# Designing a minibinder for a Mycena MYND domain, one change at a time

The target is a MYND-type domain-containing protein from the fungus Mycena, and the sequence used here may be only part of it. The site combines a stretch of loop with an adjoining helical surface.

Target sequence: MASQLTIQVSMHGGNARTCNVFLKNPIPAQVKDNLMLLDGWAQKSVMGIGFDMKHSQRWPCEICEEPARDVLFDPRPSLQPENPIVMLDIHHLCEARSGPCHTAVHESVRHRALAMGIPAPPPLPPASKSPEKSQMSPATGSSCAKCQRESTSEDRKMMRCSRCKLTRYCSVDCHAEDWARHGKTCKMIQSVTWSGFPDPTSTKQNEITFGMPGAFK

Starting minibinder, 70 residues: LFPNMVKVDAELKRKKDGSIEIKIEFKFPAGGSLEPTFNLNDPEDVEEMLDTLAKVAERNRRAAEEARRQ

A model of the two together, with the target as the first chain:
């Protein structure tokens, strides 16, 4: 059994925006020799990185290009003893639990799984009430990984963790208070590679742009 | 320096357009760091820089007071 789990993350947004994050997580001795325990531990490891990925950039929704408000995970584990890997696709969406953009991505994932002959995610449940606007998540690109408050100002700067170069915060206080949680993910991150963003690590946090209006056509 | 304080380092750089950029690194005692960059020719950046420094100064003042009570 290898000593580390590899997590290869591919994040997706509209207008060909992507980010690849390579993570390594040491495998505890307690799970090394039991594939069921390894699988459960790997699943928890993957789910624990959500806020770090969600609050990483001013992501446009993959479908409609409005500001993303949440993420949809699509993990594909391959837990081979000599090289245990989870491939993780993360889709940035304006609404990740309901709505036409969520449905489009969910159905695309289903159709690919069915075409490949592998187990597909279950069909979406019957239409249900969407959360009220006051209960909707804030736009992730204007919100902090700790306090999650939406900034309404394009001039509000978000500070990026300089160790991992991924997770963003609105203040030094939020970063300090989040370190107990974030530090676990931060230590796992080996590399972050942005594609399609004009200047993803710019000194100007408000320079992140969505696609040009009408460019889809 | 006291061990429970945020450590602060800064680097100034003149950009090709003549503006002055400051990169400030904050290293936290529990771990982690932030390294924001501010354009000193941009009044909004200066305001955000001063607000950030004020928050760090407050944290360090509290750390110094807590150390004296021991």
């Amino acid at each position: 059994m290898a000593s580390q789990l590899t997590i290869q993350v591919s994040m997706h947004g509209g207008n060909a925006r992507t980010c690849n994050v390579f993570l390594k997580n040491p495998i505890p001795a307690q799970v090394k020799d039991n594939l069921m325990l390894l699988d459960g531990w790997a699943q928890k490891s993957v789910m624990g990185i959500g806020f770090d990925m969600k609050h990483s950039q001013r992501w446009p929704c993959e479908i409609c290009e409005e500001p993303a408000r949440d993420v949809l995970f699509d993990p594909r584990p391959s837990l081979q003893p000599e090289n245990p890997i989870v491939m993780l696709d993360i889709h940035h969406l304006c609404e990740a639990r309901s709505g036409p953009c969520h449905t489009a991505v969910h159905e695309s994932v289903r159709h690919r799984a069915l075409a490949m002959g592998i187990p597909a995610p279950p069909p979406l449940p019957p239409a249900s009430k969407s959360p009220e606007k006051s209960q909707m998540s804030p736009a992730t690109g204007s919100s902090c990984a700790k306090c999650q408050r939406e900034s309404t100002s394009e001039d509000r700067k978000m500070m990026r963790c300089s160790r991992c170069k991924l997770t963003r915060y609105c203040s030094v206080d939020c970063h300090a208070e989040d370190w107990a949680r974030h530090g676990k993910t931060c230590k796992m991150i080996q590399s972050v590679t942005w594609s399609g963003f004009p200047d993803p690590t710019s000194t100007k946090q408000n320079e992140i742009t969505f696609g040009m209006p009408g460019a889809f056509k | 320096l006291f061990p429970n304080m945020v450590k602060v380092d800064a680097e100034l750089k003149r950009k090709k357009d003549g503006s002055i950029e400051i990169k400030i690194e904050f290293k936290f005692p529990a771990g982690g760091s932030l390294e924001p960059t501010f354009n000193l020719n941009d009044p909004e950046d200066v305001e955000e820089m001063l607000d950030t420094l004020a928050k760090v100064a407050e944290r360090n003042r509290r750390a110094a007071e807590e150390a004296r009570r021991q």

The binder's third strand runs along the target loop that carries Lys157, Met159 and Ser162. Its second strand and its helix help cover target Val172, His175 and Ala176. All mutations below are in the binder, and each design is built on and compared with the running best. The structures, and every verdict on whether binding rises, falls or holds, come from computation rather than measurement.

## Arg59 to Trp

Q: Arg59, on the binder's helix, forms a salt bridge with target Asp173. How does Arg59 to Trp affect binding strength?

A: Predicted binding strength decreases, and the binder has no reliable placement. Tryptophan is neutral, so losing the charge pair is a plausible cause.

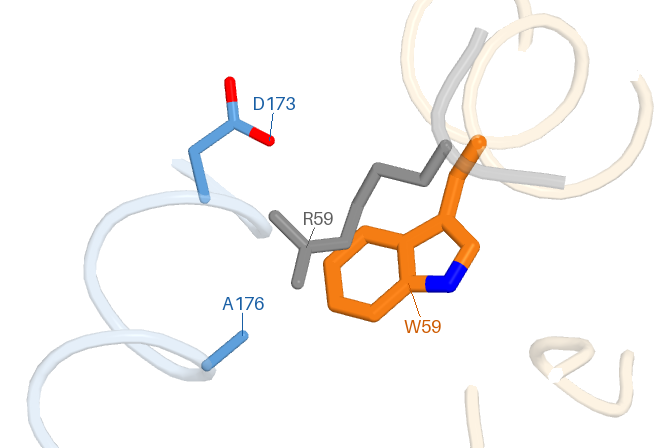
Arg59 to Trp near Asp173 and Ala176, with the old side chain in gray, the new one in orange and target residues in blue. Only one of the repeated predictions is pictured each time, with dashes for its possible hydrogen bonds; the text follows the consensus of the predictions, so the two can differ.

## Gly32 to Gln and Ser33 to Val

Q: In the third strand, Gly32 grazes target His175 and Trp179, while Ser33 hydrogen-bonds to target Ser162, partly backbone to backbone. What's the likely effect of Gly32 to Gln with Ser33 to Val?

A: Likely a large loss in binding, with no dependable pose. Either added bulk could disturb the start of the strand, and this pair cannot tell us which.

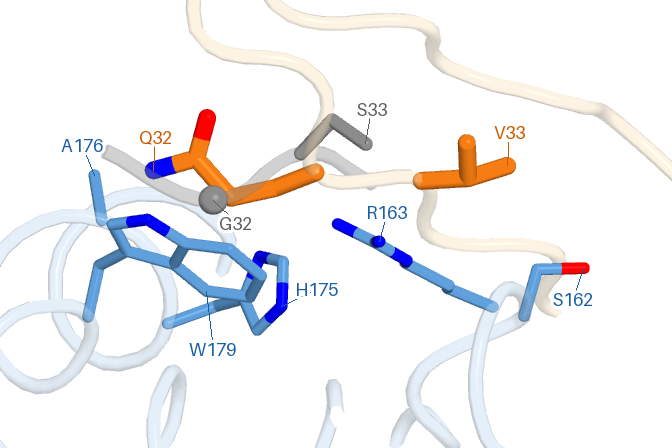
Gly32 to Gln and Ser33 to Val near target Ser162, Arg163, His175 and Trp179.

## Ser33 to Ala

Q: Does Ser33 to Ala, which removes the hydroxyl beside target Ser162, weaken the interaction?

A: No, the modelled interaction is essentially unaffected. Ala33 keeps the backbone pairing with Ser162 and rests against target Arg163, which suggests the hydroxyl is dispensable. Ser33 stays in the running best.

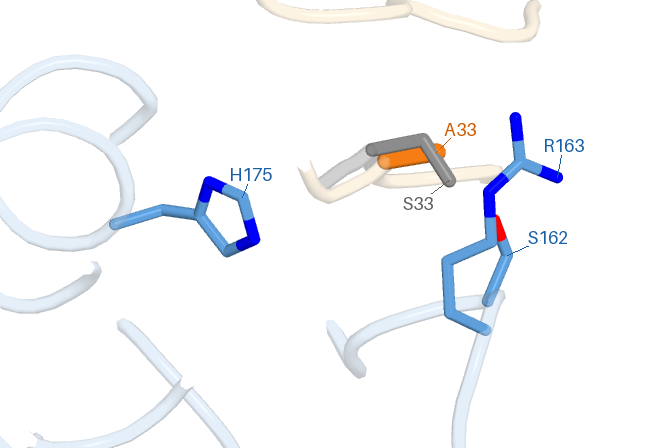
Ser33 to Ala near target Ser162, Arg163 and His175.

## Gly32 to Asp

Q: Gly32 only brushes target His175 and Trp179. What impact does Gly32 to Asp have on its own?

A: Predicted binding strength drops sharply, and the pose becomes uncertain. Glycine fits tight spaces and adopts backbone angles that other residues resist. Either property could explain why both designs that replace it suffer.

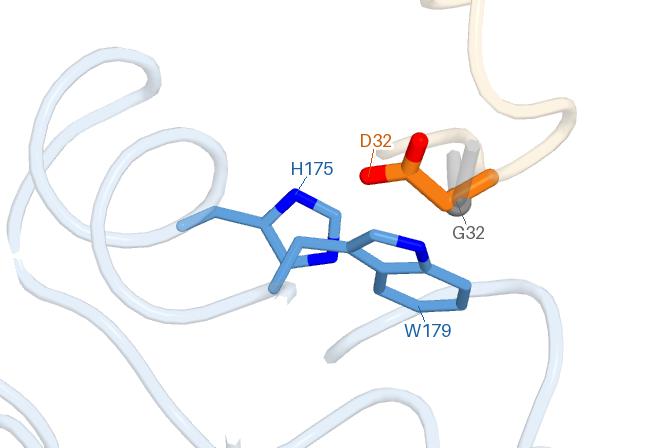
Gly32 to Asp near target His175 and Trp179.

## Phe28 to Val and Leu34 to Tyr

Q: Phe28, in the second strand, covers target Val172, His175 and Ala176. Leu34, in the third, sits against target Met159, Val172 and His175. What's the likely effect of Phe28 to Val with Leu34 to Tyr?

A: Likely a steep loss in binding, without a trustworthy pose. One side chain shrinks and the other grows, and either could spoil the fit over the same nonpolar patch.

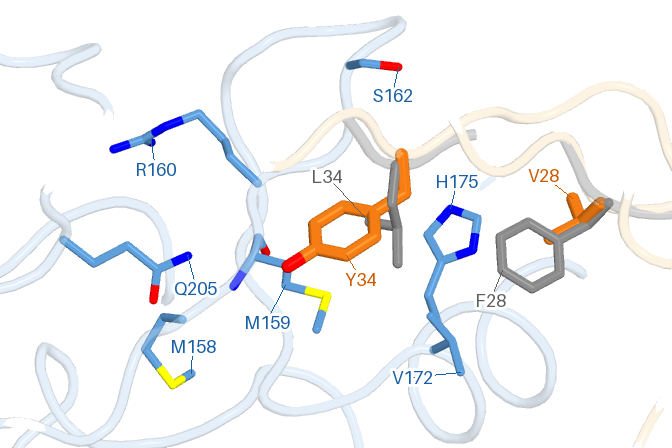
Phe28 to Val and Leu34 to Tyr, laid onto the earlier pose near target Met159, Val172 and His175.

## Leu34 to Phe and Glu48 to Gln

Q: Leu34 nestles by target Met159 and Val172. Glu48, on the helix, lies along target Lys157 and hydrogen-bonds to its backbone. Does Leu34 to Phe with Glu48 to Gln weaken the interaction?

A: Yes, it is predicted to weaken greatly, and no convincing pose emerges. A ring may be too large for position 34, though the charge lost at 48 could also contribute.

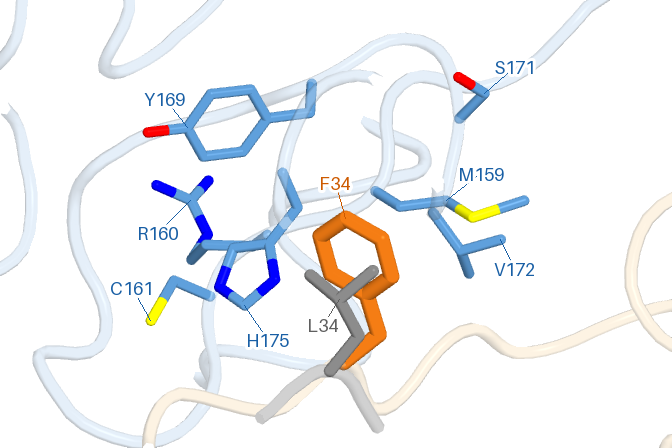
Leu34 to Phe near target Met159, Tyr169, Val172 and His175.

## Ser33 to Gly and Val56 to Leu

Q: Ser33 pairs with target Ser162, and Val56, on the helix, touches target Val172. How do Ser33 to Gly and Val56 to Leu affect binding strength?

A: Computed binding strength falls steeply, and the placement is unreliable. Glycine may loosen the strand, or the longer leucine may crowd Val172.

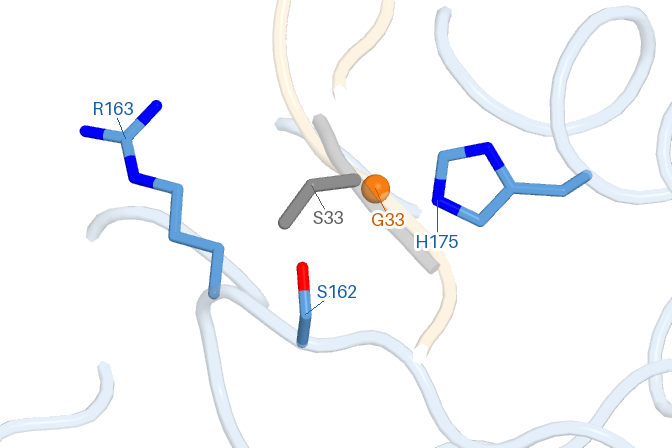
Ser33 to Gly near target Ser162, Arg163 and His175.

## Leu34 to Gln

Q: Leu34 fills the space among target Met159, Val172 and His175. What's the likely effect of Leu34 to Gln alone?

A: Likely a major loss in binding, with no settled pose. Glutamine is close in size but polar, so this spot probably needs a nonpolar side chain. The designs with aromatic replacements hint that shape matters too.

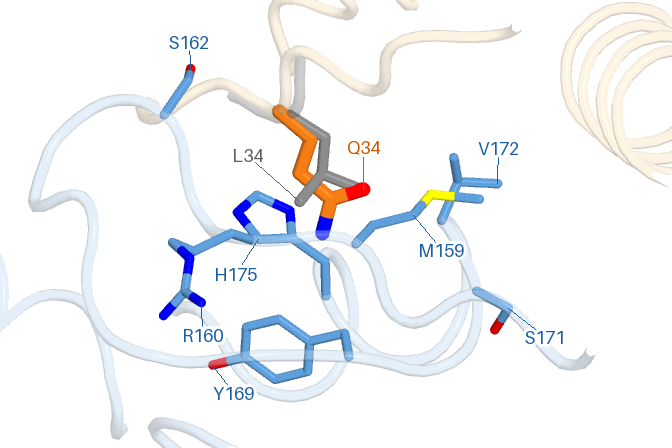
Leu34 to Gln, laid onto the earlier pose near target Met159, Tyr169, Val172 and His175.

## Thr37 to Asp and Glu48 to Phe

Q: Thr37, in the third strand, skims target Lys157 and Thr203, while Glu48 contacts the side chain and backbone of Lys157. Does Thr37 to Asp with Glu48 to Phe weaken the interaction?

A: No, the predicted interaction tightens, and both mutations enter the running best. The pose shifts, with Phe48 lying against target Lys157 and Met159, and Asp37 against target Ser202. Binder Glu25 gains a hydrogen bond to target Ser162, and Leu34 reaches target Arg160. A ring suits methionine and the hydrocarbon stem of lysine, but neither mutation is tested alone, so they share the credit.

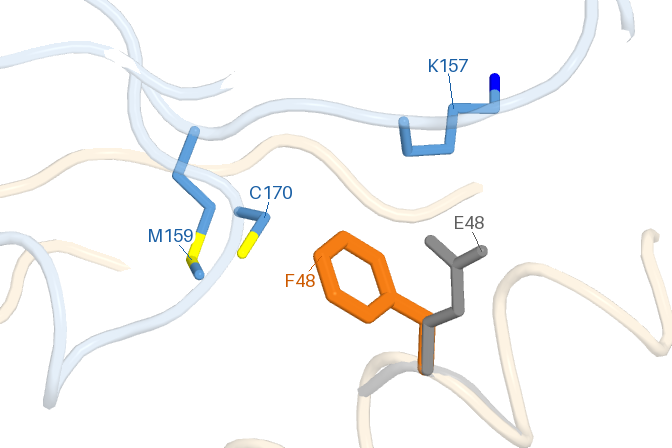
Glu48 to Phe near target Lys157, Met159 and Cys170, with the old binder laid onto the new pose.

## Lys13 to Arg and Gly31 to Arg

Q: Lys13, in the first strand, lightly contacts target Ile208. Gly31, in the third, grazes target His175 and Trp179. What impact do Lys13 to Arg and Gly31 to Arg have?

A: Predicted binding strength decreases substantially. Arg13 makes no lasting target contact, while Arg31 leans on Trp179. The contacts don't explain the drop, though the backbone may need glycine at 31.

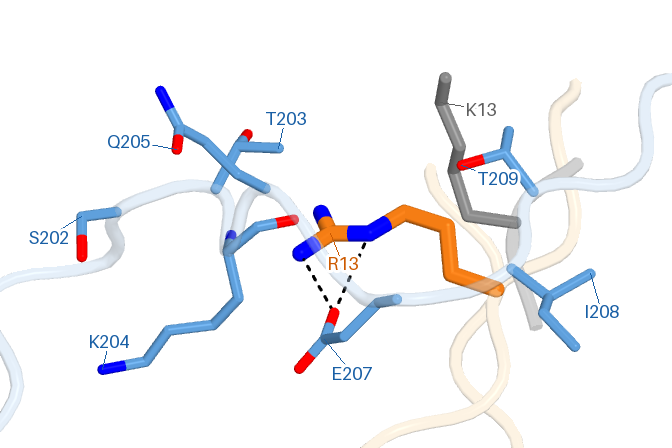
Lys13 to Arg near target Gln205, Glu207, Ile208 and Thr209.

## Phe28 to Leu

Q: Phe28 spans target Val172, His175 and Ala176. What's the likely effect of Phe28 to Leu?

A: Likely no real change in binding. Leu28 still reaches His175 and Ala176, and binder Val6 picks up contact with Val172, perhaps making up for the smaller side chain. The running best keeps Phe28.

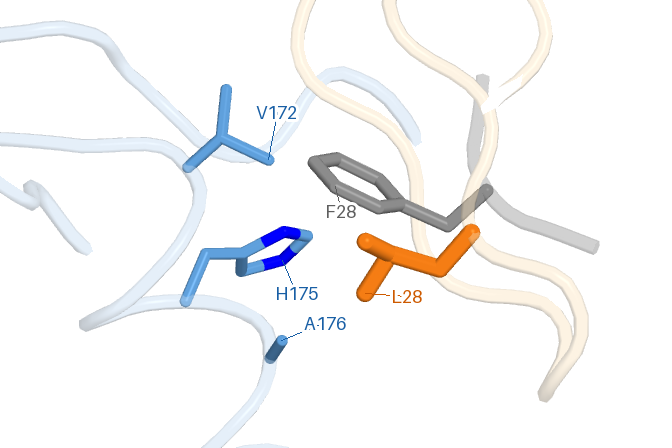
Phe28 to Leu near target Val172, His175 and Ala176.

## Arg14 to Phe

Q: Arg14, in the first strand, rests on target Phe210. Does Arg14 to Phe weaken the interaction?

A: Yes, the modelled interaction weakens. Phe14 finds no stable partner and the pose shifts. Binder Asp37 gains a backbone hydrogen bond to target Lys157, but Leu34 loses its packing on target Tyr169, and Glu35 on target Arg160. Those losses may outweigh the gain.

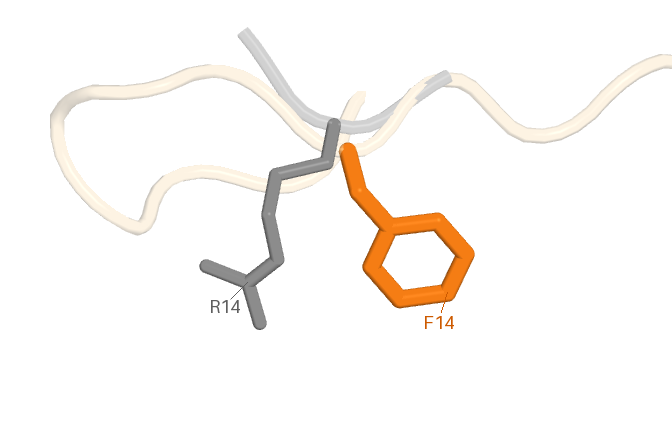
Arg14 to Phe, with the old binder laid onto the new pose and no target residue close enough to draw.

## Gly31 to Phe and Phe48 to Trp

Q: Gly31 brushes target His175 and Trp179, and Phe48 covers target Lys157 and Met159. How do Gly31 to Phe and Phe48 to Trp affect binding strength?

A: Expected binding strength falls sharply. Phe31 meets Trp179 and Trp48 keeps the same partners, but the pose moves. Among the resulting contacts, binder Asp17 comes close to target Glu207, a pairing of like charges. Both designs that replace Gly31 fare badly, though each carries another mutation that could be responsible.

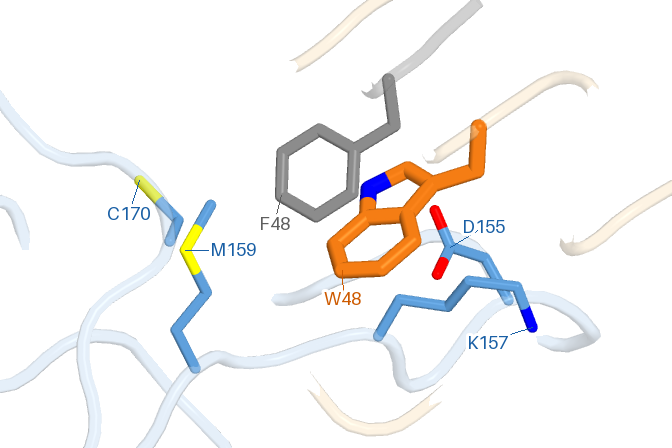
Phe48 to Trp near target Asp155, Lys157, Met159 and Cys170.

## Leu34 to Asn

Q: Leu34 now touches target Met159, Arg160, Tyr169, Val172 and His175. What's the likely effect of Leu34 to Asn?

A: Likely a heavy loss in binding, with no reliable pose. As with glutamine, a polar amide seems a poor substitute at the center of this packing.

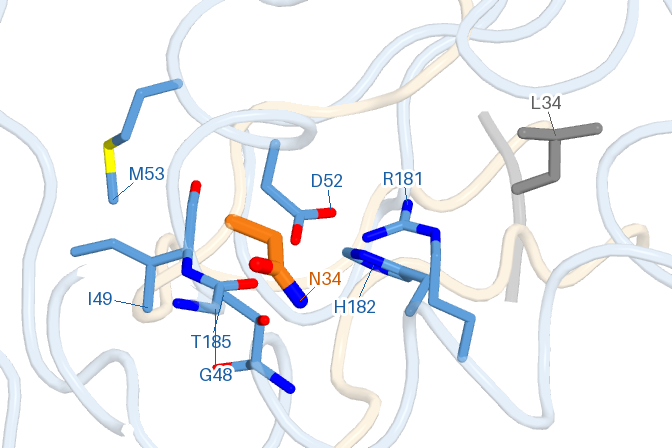
Leu34 to Asn, laid onto the earlier pose, with target residues including Ile49, Met53, Arg181 and His182.

## Glu25 to Asp and Asn41 to Asp

Q: Glu25, in the second strand, hydrogen-bonds to target Ser162. Asn41, in a loop, has no regular target contact. Does Glu25 to Asp with Asn41 to Asp weaken the interaction?

A: No, the predicted interaction is about the same. Asp25 keeps the hydrogen bond and Asp41 stays uninvolved. In a shifted pose, binder Asp37 forms a salt bridge with target Arg168, and Phe26 gains contact with target Met159 as Pro36 loses it. These changes may cancel, and neither mutation is kept.

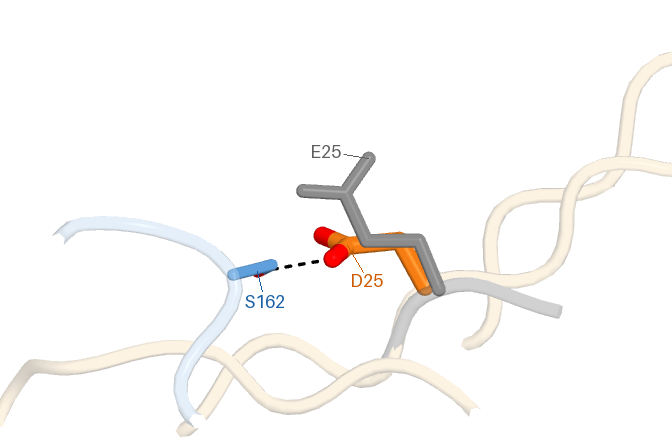
Glu25 to Asp beside target Ser162.

## Asp37 to Val and Lys55 to Tyr

Q: Asp37 lies against target Ser202, and Lys55, on the helix, just reaches target Val172 and Asp173. What impact do Asp37 to Val and Lys55 to Tyr have?

A: Computed binding strength drops steeply, leaving the pose in doubt. Both mutations trade a charge for a more hydrophobic group, but the modest original contacts don't account for so large a loss.

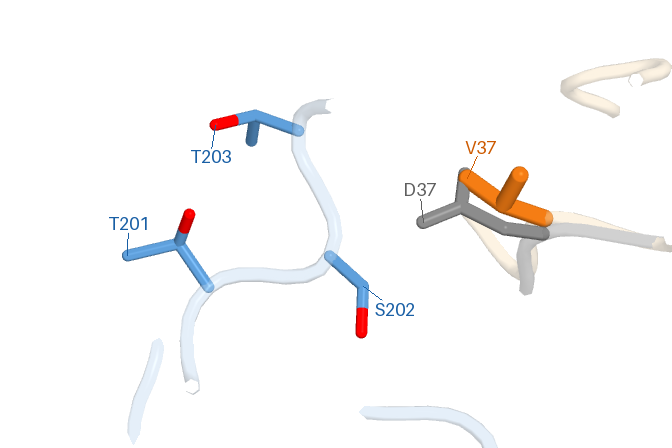
Asp37 to Val, laid onto the earlier pose near target Thr201, Ser202 and Thr203.

## Pro36 to Val

Q: Pro36, in the third strand, rests on target Met159. What's the likely effect of Pro36 to Val?

A: Likely a gain in binding, and Val36 joins the running best. It touches both Met159 and target Lys157, and as the pose shifts, binder Asp37 gains a backbone hydrogen bond to Lys157. Valine favors strands more than proline does, which may help this segment follow the target loop. The gain comes even though binder Lys23 approaches the like-charged target Lys165.

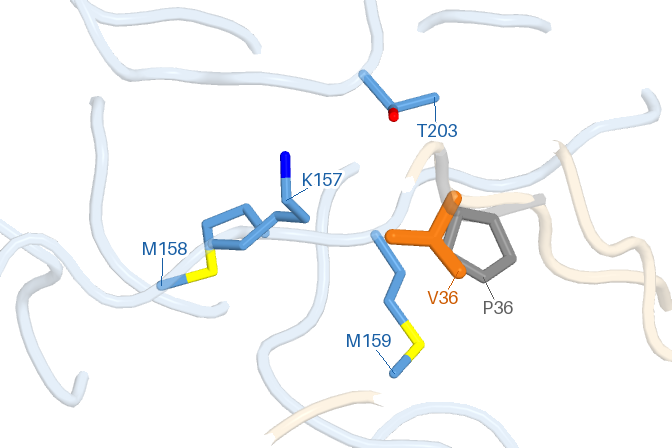
Pro36 to Val near target Lys157, Met158, Met159 and Thr203.

## Ser33 to Ala, with Val36 in place

Q: Ser33 now hydrogen-bonds to target Ser162 and, through a backbone bond, to target His175. Does Ser33 to Ala weaken the interaction here?

A: No, predicted binding is essentially unchanged. Ala33 retains only the backbone pairing with Ser162, which again appears to be enough. The running best keeps serine.

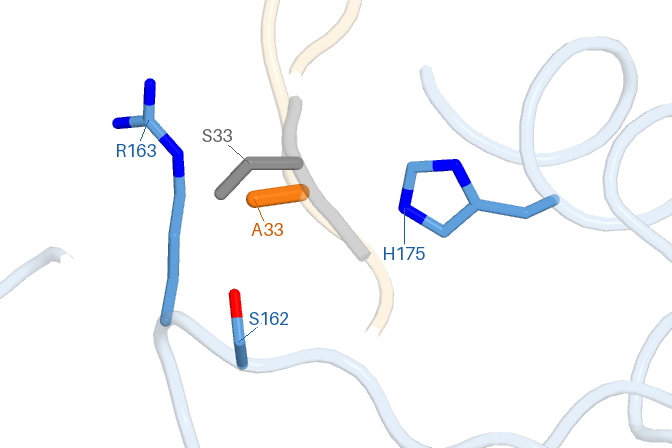
Ser33 to Ala near target Ser162, Arg163 and His175.

## The final design

The best design overall carries Pro36 to Val, Thr37 to Asp and Glu48 to Phe. It is predicted to bind far better than the starting design, and its interface is modelled with confidence.

Final sequence: LFPNMVKVDAELKRKKDGSIEIKIEFKFPAGGSLEVDFNLNDPEDVEFMLDTLAKVAERNRRAAEEARRQ

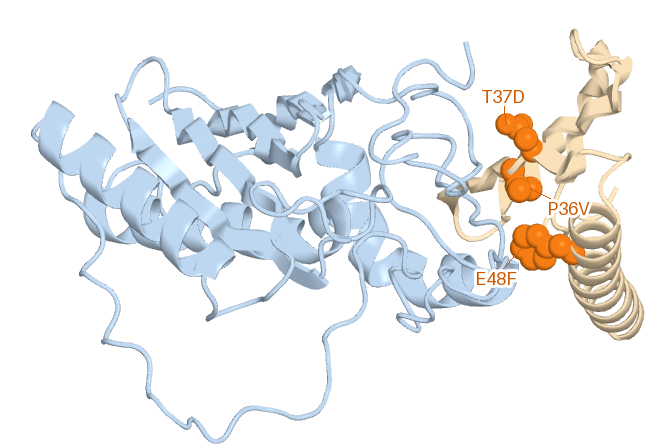
The final complex, with the target in pale blue, the binder in pale orange and the side chains that differ from the start as orange spheres.

## What this target wants

The predictions favor a binder strand that pairs with the target loop, with backbone hydrogen bonds from Ser33 to target Ser162, Glu35 to target Arg160, and Asp37 to target Lys157. Serine or alanine works at 33, and valine does better than proline at 36.

They also favor nonpolar cover over target Met159, Val172 and His175. Leu34 is the centerpiece, supported by Phe26, Thr52, Val56 and either phenylalanine or leucine at 28. Phe48, introduced together with Asp37, extends that cover to target Lys157.

Around the edge, the favored design sets binder Arg59 against target Asp173, Asp45 against target Lys157, and Glu35 against target Arg160 and Lys165. An acidic side chain at 25 hydrogen-bonds to target Ser162.

The predictions argue against polar amides at binder position 34, aspartate at 32, tryptophan at 59 and phenylalanine at 14. On the weaker evidence of paired mutations, they also discourage aromatic rings at 34 and bulky replacements for Gly31 or Gly32.